Mutating a minibinder against a CpXC domain-containing protein

The target, a CpXC domain-containing protein from Myxococcota: MTITGTVRIPCPHCKQEQESKLVQSINARQNPELKARLLAGDLNMFDCASCGKRTLLLATLLYHDPDREYFCQACPGGEPAMTAGAAAFLAIGAVGTRRLVPSQNALVEKVKLLEAGLDDRVIEVLKVILLAADNEDLNSILLFDQVDRDAGLLRWILLKPDRAVTSPLAAYDKLALTLKPTDDLRIDRAWALEAARAMMTNAN

The starting binder, 82 residues long: MERRLLYADRGENFAFFIYEDEDGEIWIDVFVRGKDEDGDDAAKVYVIKLKDIDKEVLKEIFKNASEPGKAFFLFILKKYVN

Predicted complex (target, then binder):
Amino acid sequence: MTITGTVRIPCPHCKQEQESKLVQSINARQNPELKARLLAGDLNMFDCASCGKRTLLLATLLYHDPDREYFCQACPGGEPAMTAGAAAFLAIGAVGTRRLVPSQNALVEKVKLLEAGLDDRVIEVLKVILLAADNEDLNSILLFDQVDRDAGLLRWILLKPDRAVTSPLAAYDKLALTLKPTDDLRIDRAWALEAARAMMTNAN
Amino acid sequence: MERRLLYADRGENFAFFIYEDEDGEIWIDVFVRGKDEDGDDAAKVYVIKLKDIDKEVLKEIFKNASEPGKAFFLFILKKYVN
């Protein structure tokens, strides 16, 4: 179910209070326009009518794709928010694939992967492999951008500094055949590092 | 749904608002100024029913609210949450 409310926001710059819409959940079947705004980076932006400054509103956001039986919740409040997010999945009886992410950017990436038909568990392990192979810091932020099936490439964005990265789609396909599935809620860098270590230990 | 304002605590980088809705449910809206992942100005916004309040919202209120704001919030918790 899509949930949108009206909230009173004091502008972070000029303090003038203004009502703003806040999207708290998206049902991608019922509201494909909200899904499009999420993917375009236009969702939950506060535009101050008094000073003209634009501010991102960092709120819990539940994404639901009923056709794919997929839930992903952005929890921008650290570990307590992640714990609350796990409890929320239980309370609403969420079934199928369920994910918790710490930010709207991470949610956007999960949705891009879902739309591309790619398994985020494979993608996260592949990020670790690519960073290690290029002798990059394993804490670097590498985001999936798109799959280019005509070129046989995955395209990524490496942040700070921002640059485009590519890798073979065939490397994804090979990893997908060997990676054992799990039903974890958090499929992130820490999970991927442990998954990669487990693969190395169990190489019999 | 219409919500009636019961209380507001306003500070430089923090505010919270307590509302009652038409069904008698109590709502807490919390606003915390901060930065996003890119270092740009952002604001954390929580909109939650009092019965669904979590440890993070509690921590934000007790970290940032005025002493009268905290006292009123504790009064509301005791009155409506058992």
């Amino acid at each position: 179910m899509t949930i949108t409310g009206t909230v009173r926001i004091p502008c972070p710059h000029c303090k003038q209070e203004q009502e703003s819409k806040l999207v708290q959940s998206i049902n991608a079947r019922q509201n494909p326009e909200l899904k499009a705004r999420l993917l375009a980076g236009d969702l939950n932006m506060f535009d101050c009518a008094s000073c003209g400054k634009r501010t991102l509103l960092l709120a819990t956001l539940l994404y639901h794709d009923p056709d794919r039986e997929y839930f992903c919740q952005a929890c921008p409040g650290g570990e307590p928010a992640m714990t609350a997010g796990a409890a929320a999945f239980l309370a609403i009886g969420a079934v199928g694939t369920r994910r918790l992410v710490p930010s709207q950017n991470a949610l956007v990436e999960k949705v891009k992967l879902l739309e591309a038909g790619l398994d985020d568990r494979v993608i996260e392990v592949l990020k670790v492999i690519l960073l290690a192979a290029d002798n990059e810091d394993l804490n670097s932020i590498l985001l999936f951008d798109q799959v280019d099936r005509d070129a046989g490439l995955l395209r990524w964005i490496l942040l700070k500094p921002d640059r485009a990265v590519t890798s073979p789609l065939a490397a994804y396909d090979k990893l997908a055949l060997t990676l054992k599935p799990t039903d974890d809620l958090r499929i992130d860098r820490a999970w991927a590092l442990e998954a990669a270590r487990a693969m190395m230990t169990n190489a019999n | 749904m219409e919500r009636r304002l019961l209380y507001a605590d306003r500070g430089e980088n923090f505010a919270f608002f307590i509302y009652e809705d038409e069904d008698g449910e109590i709502w807490i809206d919390v606003f915390v100024r901060g930065k996003d992942e890119d270092g740009d100005d952002a604001a954390k916004v929580y909109v939650i029913k009092l019965k669904d309040i979590d440890k993070e919202v509690l921590k934000e209120i007790f970290k940032n609210a005025s002493e009268p704001g905290k006292a009123f919030f504790l009064f509301i918790l005791k009155k409506y949450v058992n």

The site took in the target's strands around Thr6 to Glu17 and Thr55 to Leu58, with an outlying patch at Ser103 and Asn105. The binder's fourth strand paired with the target backbone, Ala43 hydrogen-bonding to Leu56 and Leu58, and Val45 to Leu58. All structures and outcomes here were computed, and none was measured in an assay. Each design was compared with the parent sequence, meaning the best one up to that point.

The first design changed aspartate 38 to asparagine, in a binder loop where the aspartate had no steady contact with the target. In silico, the mutation raised affinity. Asn38 only grazed the target's Asn105 and Leu159, while the binder's Asp54 came to rest on Pro80. Removing a charge from a very acidic loop may have helped, though the contacts offered little explanation. This became the parent sequence.

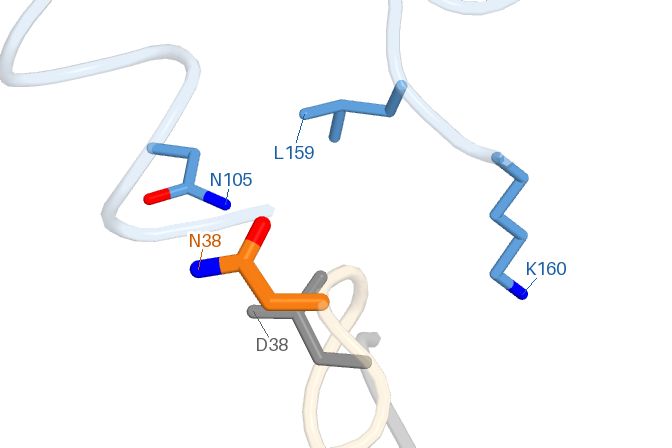
Aspartate 38 to asparagine near the target's Asn105, Leu159 and Lys160, with the old side chain gray, the new one orange and target residues blue. Dashes in these pictures mark polar contacts in a single prediction; some don't hold up in repeat predictions, and the text doesn't count them.

Next came phenylalanine 17 to glutamate, on the binder's second strand, where the ring lay against the target's Pro10 and Glu17. What this did was sharply reduce predicted binding. The glutamate just brushed the target's Arg8, and the binder's Glu12 lost its backbone hydrogen bond to Lys15. Giving up the ring's broad packing surface was the probable cost.

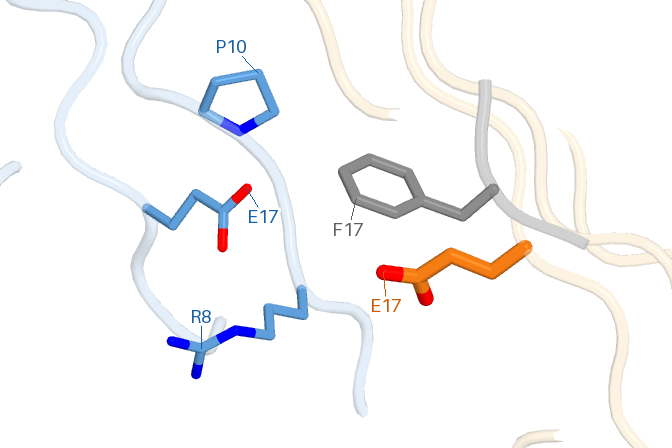
Phenylalanine 17 to glutamate, with the target's Arg8, Pro10 and Glu17.

On the binder's fourth strand, aspartate 41, which rested against the target's His13, was changed to tyrosine. The modelling suggested that this strongly disfavored complex formation. No reliable docked arrangement emerged, so there were no new contacts to read. A large ring may not have fitted so near the paired strands.

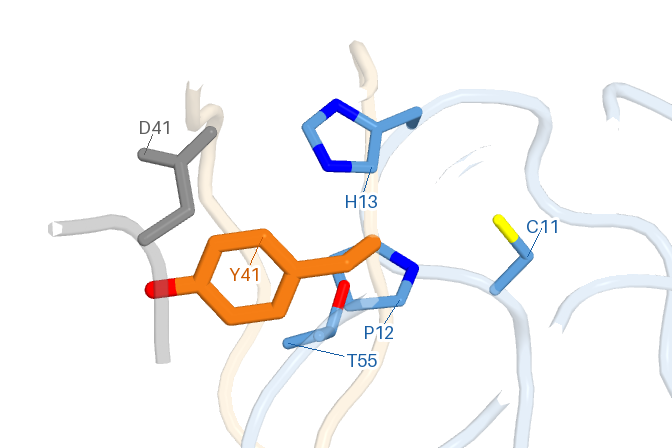
Aspartate 41 to tyrosine, laid onto the parent's pose, with the target's Cys11, Pro12, His13 and Thr55.

Another design took glutamate 37 to alanine. This binder loop residue hydrogen-bonded to the target's Ser103 and Asn105 and leaned on Ile141. The alanine form was predicted to grip the target far less tightly. Ala37 made a backbone hydrogen bond to the target's Lys160, but the earlier bonds were gone, as was the binder's contact with Pro80. The carboxylate had presumably anchored the loop, which a methyl group could not do.

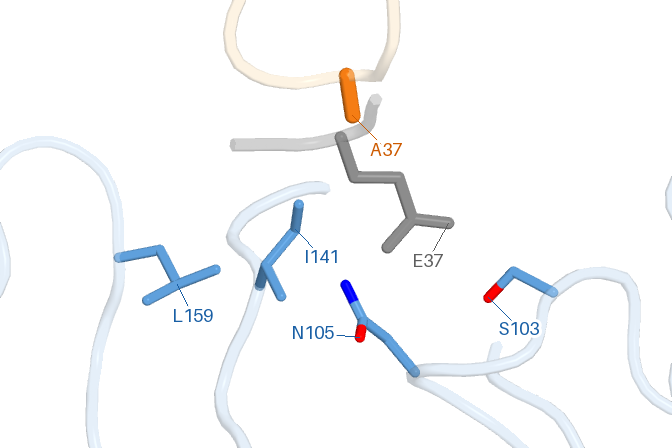
Glutamate 37 to alanine, with the target's Ser103, Asn105, Ile141 and Leu159.

Phenylalanine 17 to isoleucine put a branched side chain in place of the ring that covered the target's Pro10 and Glu17. The computed outcome was a large loss of binding. Ile17 made only glancing contact with the target's Arg8, and the binder's Phe31 traded Pro10 for Val7. Since isoleucine is also hydrophobic, the flat shape and reach of the ring seemed to be what counted.

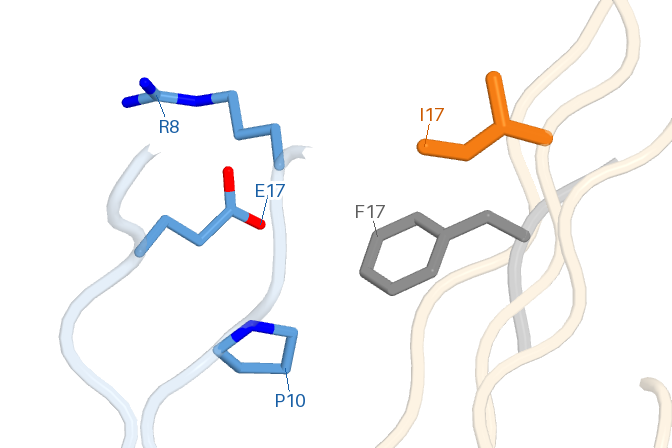
Phenylalanine 17 to isoleucine, with the target's Arg8, Pro10 and Glu17.

Aspartate 41, the binder's contact with the target's His13, was then mutated to phenylalanine. In silico, affinity fell steeply. As with tyrosine, the binder could not be placed with confidence, so the hydroxyl was unlikely to have been the trouble. Either aromatic bulk or the loss of the carboxylate could account for both results.

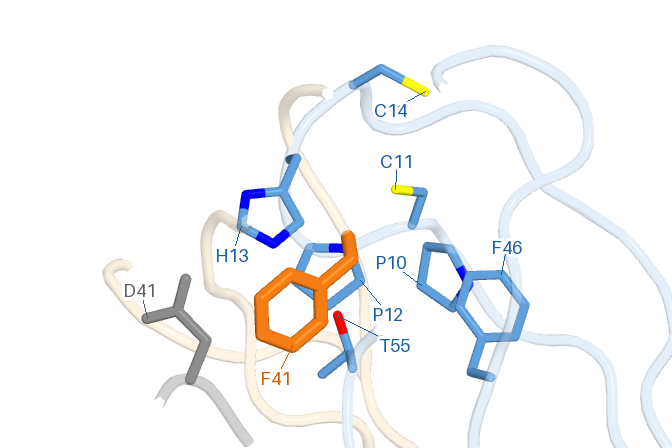
Aspartate 41 to phenylalanine, laid onto the parent's pose, with the target's Pro10 to Cys14, Phe46 and Thr55.

Farther along the fourth strand, valine 47 was changed to tyrosine. The valine had been in only faint contact with the target's Val7 and Leu22. The mutation basically left predicted binding as it was. Tyr47 spread across the target's Gly5, Val7, Leu22 and Gln24, so there was room for a ring, but the extra contact brought no evident benefit. The parent kept its valine.

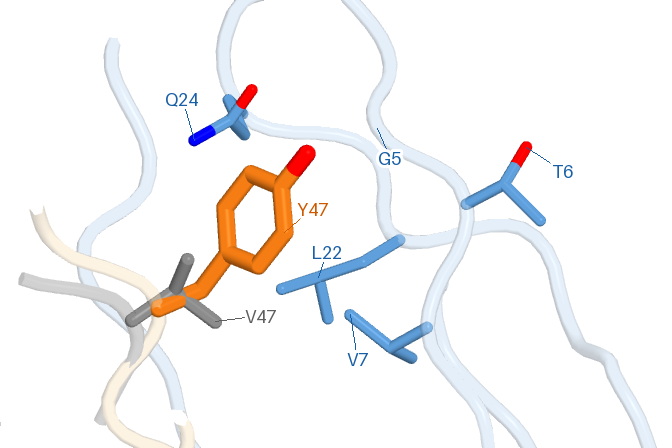
Valine 47 to tyrosine, with the target's Gly5, Thr6, Val7, Leu22 and Gln24.

Alanine 42 to valine enlarged a binder side chain that sat against the target's Leu56 and Leu58. By the prediction, this likely disfavored complex formation. Val42 touched the same two leucines and gained no new partner. Its extra methyl groups may have crowded the neighboring backbone pairing, although the contacts did not show that directly.

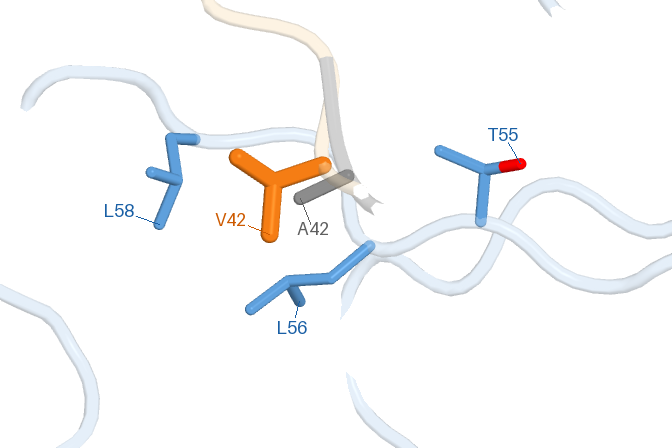
Alanine 42 to valine, with the target's Thr55, Leu56 and Leu58.

Glutamate 37 to lysine reversed the charge of the binder residue that bonded to the target's Ser103 and Asn105 and touched Ile141. The lysine form gripped the target much less tightly in the model. Lys37 kept only a trace of contact with Ile141, and the binder's Phe17 came off the target's Pro10 and Glu17. Neither alanine nor lysine has a side chain that accepts hydrogen bonds, which plausibly explained both losses.

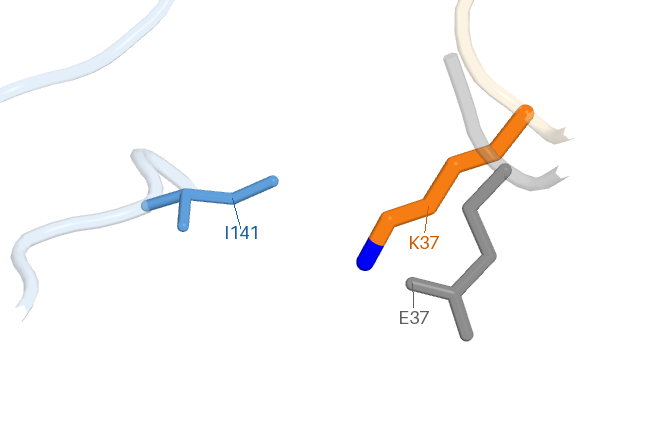
Glutamate 37 to lysine, with the old binder laid onto the new pose and the target's Ile141 drawn.

The next mutation was valine 45 to isoleucine, where the binder packed against the target's Leu57 and paired with the Leu58 backbone. The predicted outcome was no real change in binding. Ile45 preserved both interactions, and the binder's Phe31 picked up Pro12. Both side chains are beta-branched and suit a strand, so they were probably interchangeable here. Valine stayed in the parent.

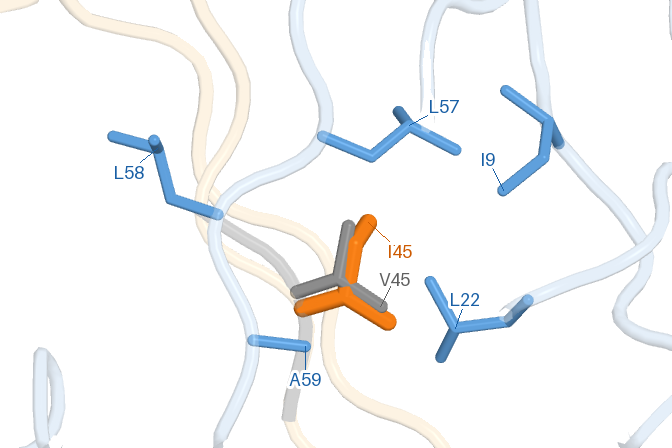
Valine 45 to isoleucine, with the target's Ile9, Leu22, Leu57, Leu58 and Ala59.

On the binder's third strand, phenylalanine 31, which lay on the target's Ile9 and Pro10, was changed to tryptophan. In silico, this lowered affinity. Trp31 kept both contacts and reached Pro12 as well, but the binder's Phe17 lost its hold on Pro10. The larger ring may have gained its surface at its neighbor's expense.

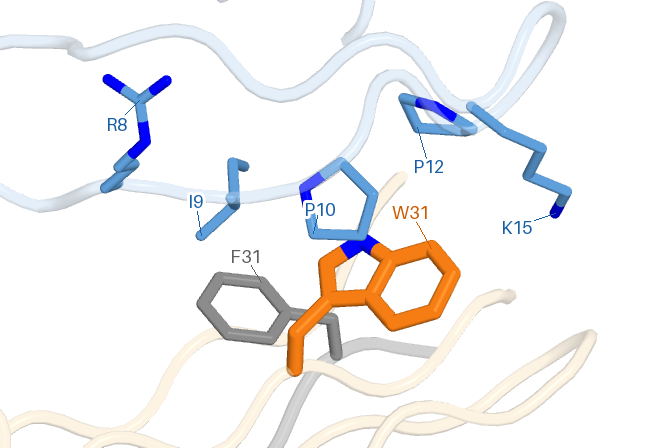
Phenylalanine 31 to tryptophan, with the target's Arg8, Ile9, Pro10, Pro12 and Lys15.

Phenylalanine 31 to isoleucine replaced the same ring, over the target's Ile9 and Pro10, with a smaller aliphatic group. What this did was boost predicted binding. Ile31 itself only skimmed the target's Arg8 and Ile9, but the binder's Ala15 now met Pro10, and its Arg3 hydrogen-bonded to the Thr6 backbone. Less bulk probably let the surrounding sheet settle closer. This design, which also carried Asn38, became the parent sequence.

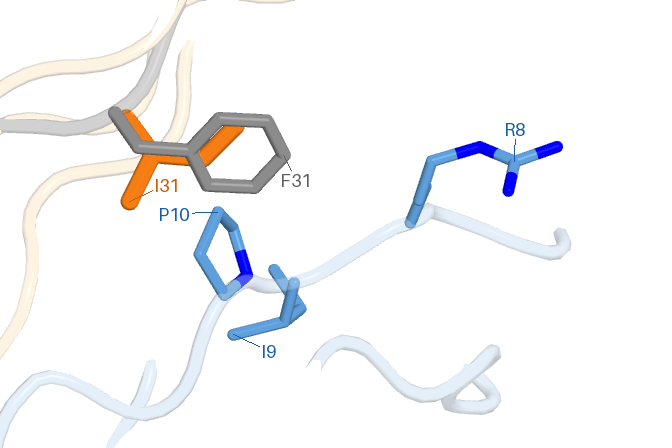
Phenylalanine 31 to isoleucine, with the target's Arg8, Ile9 and Pro10.

In the new parent, the binder's phenylalanine 17 packed against the target's Arg8, Pro10 and Glu17, and it was mutated to tyrosine. The model indicated that this likely left complex formation unaffected. Tyr17 held all three contacts and added a hydrogen bond to the target's Glu17, while the binder's Arg10 stopped packing on that glutamate. The ring appeared to do the work, and the hydroxyl was not carried forward.

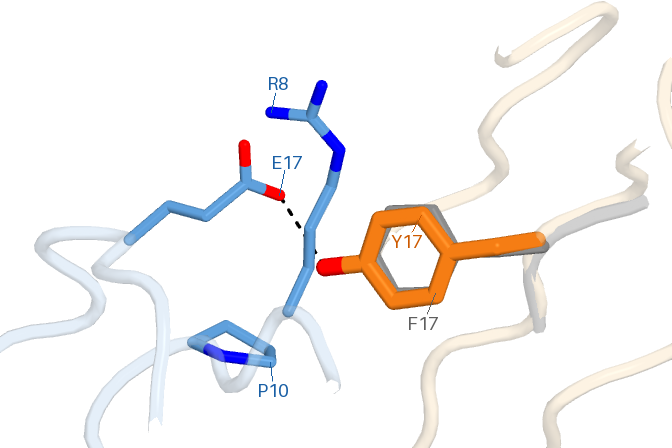
Phenylalanine 17 to tyrosine, with the target's Arg8, Pro10 and Glu17.

Phenylalanine 17 to alanine removed that ring from the target's Arg8, Pro10 and Glu17. The alanine form was computed to hold the target far more weakly. Ala17 had no lasting contact at all. Together with the glutamate, isoleucine and tyrosine designs, this pointed to a need for an aromatic face, which can lie across a proline and the aliphatic stems of charged side chains.

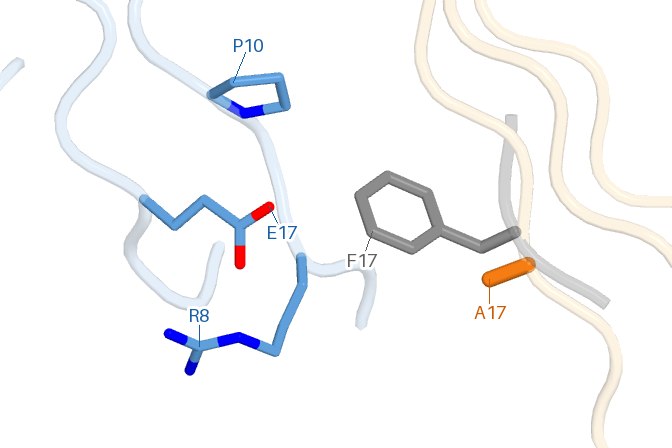
Phenylalanine 17 to alanine, with the target's Arg8, Pro10 and Glu17.

Isoleucine 31 to alanine shortened a binder side chain that lightly touched the target's Arg8 and Ile9. The modelled outcome was a severe loss of binding. Ala31 still grazed Ile9, but despite some new contacts elsewhere, the binder's Phe17 left Pro10, Lys44 lost a hydrogen bond to the Pro76 backbone, and Asp54 left Pro80. The position seemed to need intermediate bulk, enough to support its neighbors without crowding them.

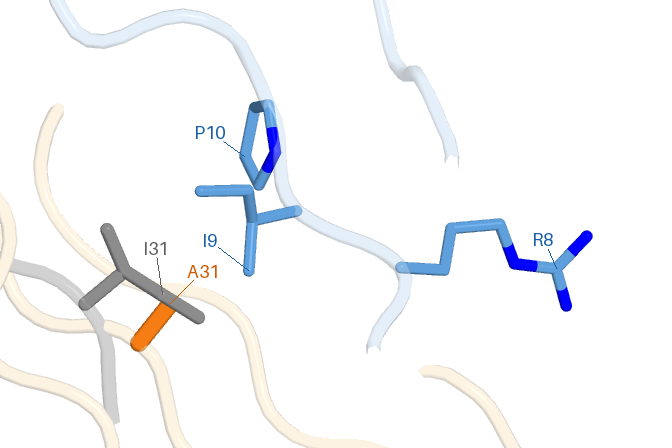
Isoleucine 31 to alanine, with the target's Arg8, Ile9 and Pro10.

On the binder's first strand, arginine 3, which hydrogen-bonded to the backbone of the target's Thr6, was changed to leucine. In silico, affinity dropped a long way. Leu3 found no stable partner, and the binder again lost its contacts with Pro76 and Pro80. Leucine's side chain cannot donate a hydrogen bond, and losing that tether may have shifted the whole binder.

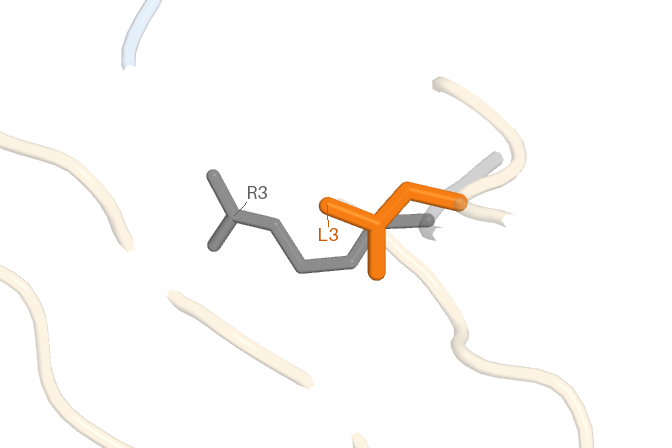
Arginine 3 to leucine, with the old binder laid onto the new pose and no target residue close enough to draw.

The best design carried aspartate 38 to asparagine and phenylalanine 31 to isoleucine. It was predicted to bind better than the start, with a confidently modelled interface.

Its sequence: MERRLLYADRGENFAFFIYEDEDGEIWIDVIVRGKDENGDDAAKVYVIKLKDIDKEVLKEIFKNASEPGKAFFLFILKKYVN

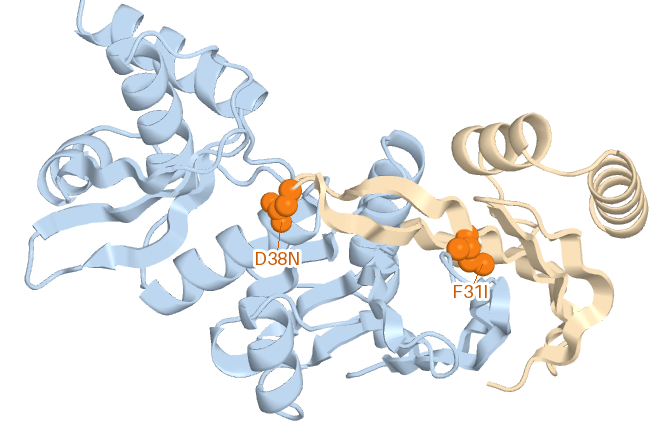
The whole final complex, with the target pale blue, the binder pale orange and the side chains that differ from the start as orange spheres.

The predictions favored a binder that paired its backbone, through residues 43 and 45, with the target's Leu56 and Leu58, with a small alanine at 42 and valine or isoleucine at 45. Over the target's Arg8, Pro10 and Glu17 they favored phenylalanine or tyrosine at binder position 17, supported by a mid-sized isoleucine at 31. The preferred polar contacts came from the binder's Glu37 to Ser103 and Asn105, Arg3 to the Thr6 backbone, and Asp41 beside His13, with asparagine preferred to aspartate at 38. The changes to avoid were rings at 41, added bulk at 42, a non-aromatic residue at 17, a very large or very small one at 31, and removal of the hydrogen-bonding groups at 3 and 37. Added contact alone, as with tyrosine at 47, was no guarantee of better predicted binding.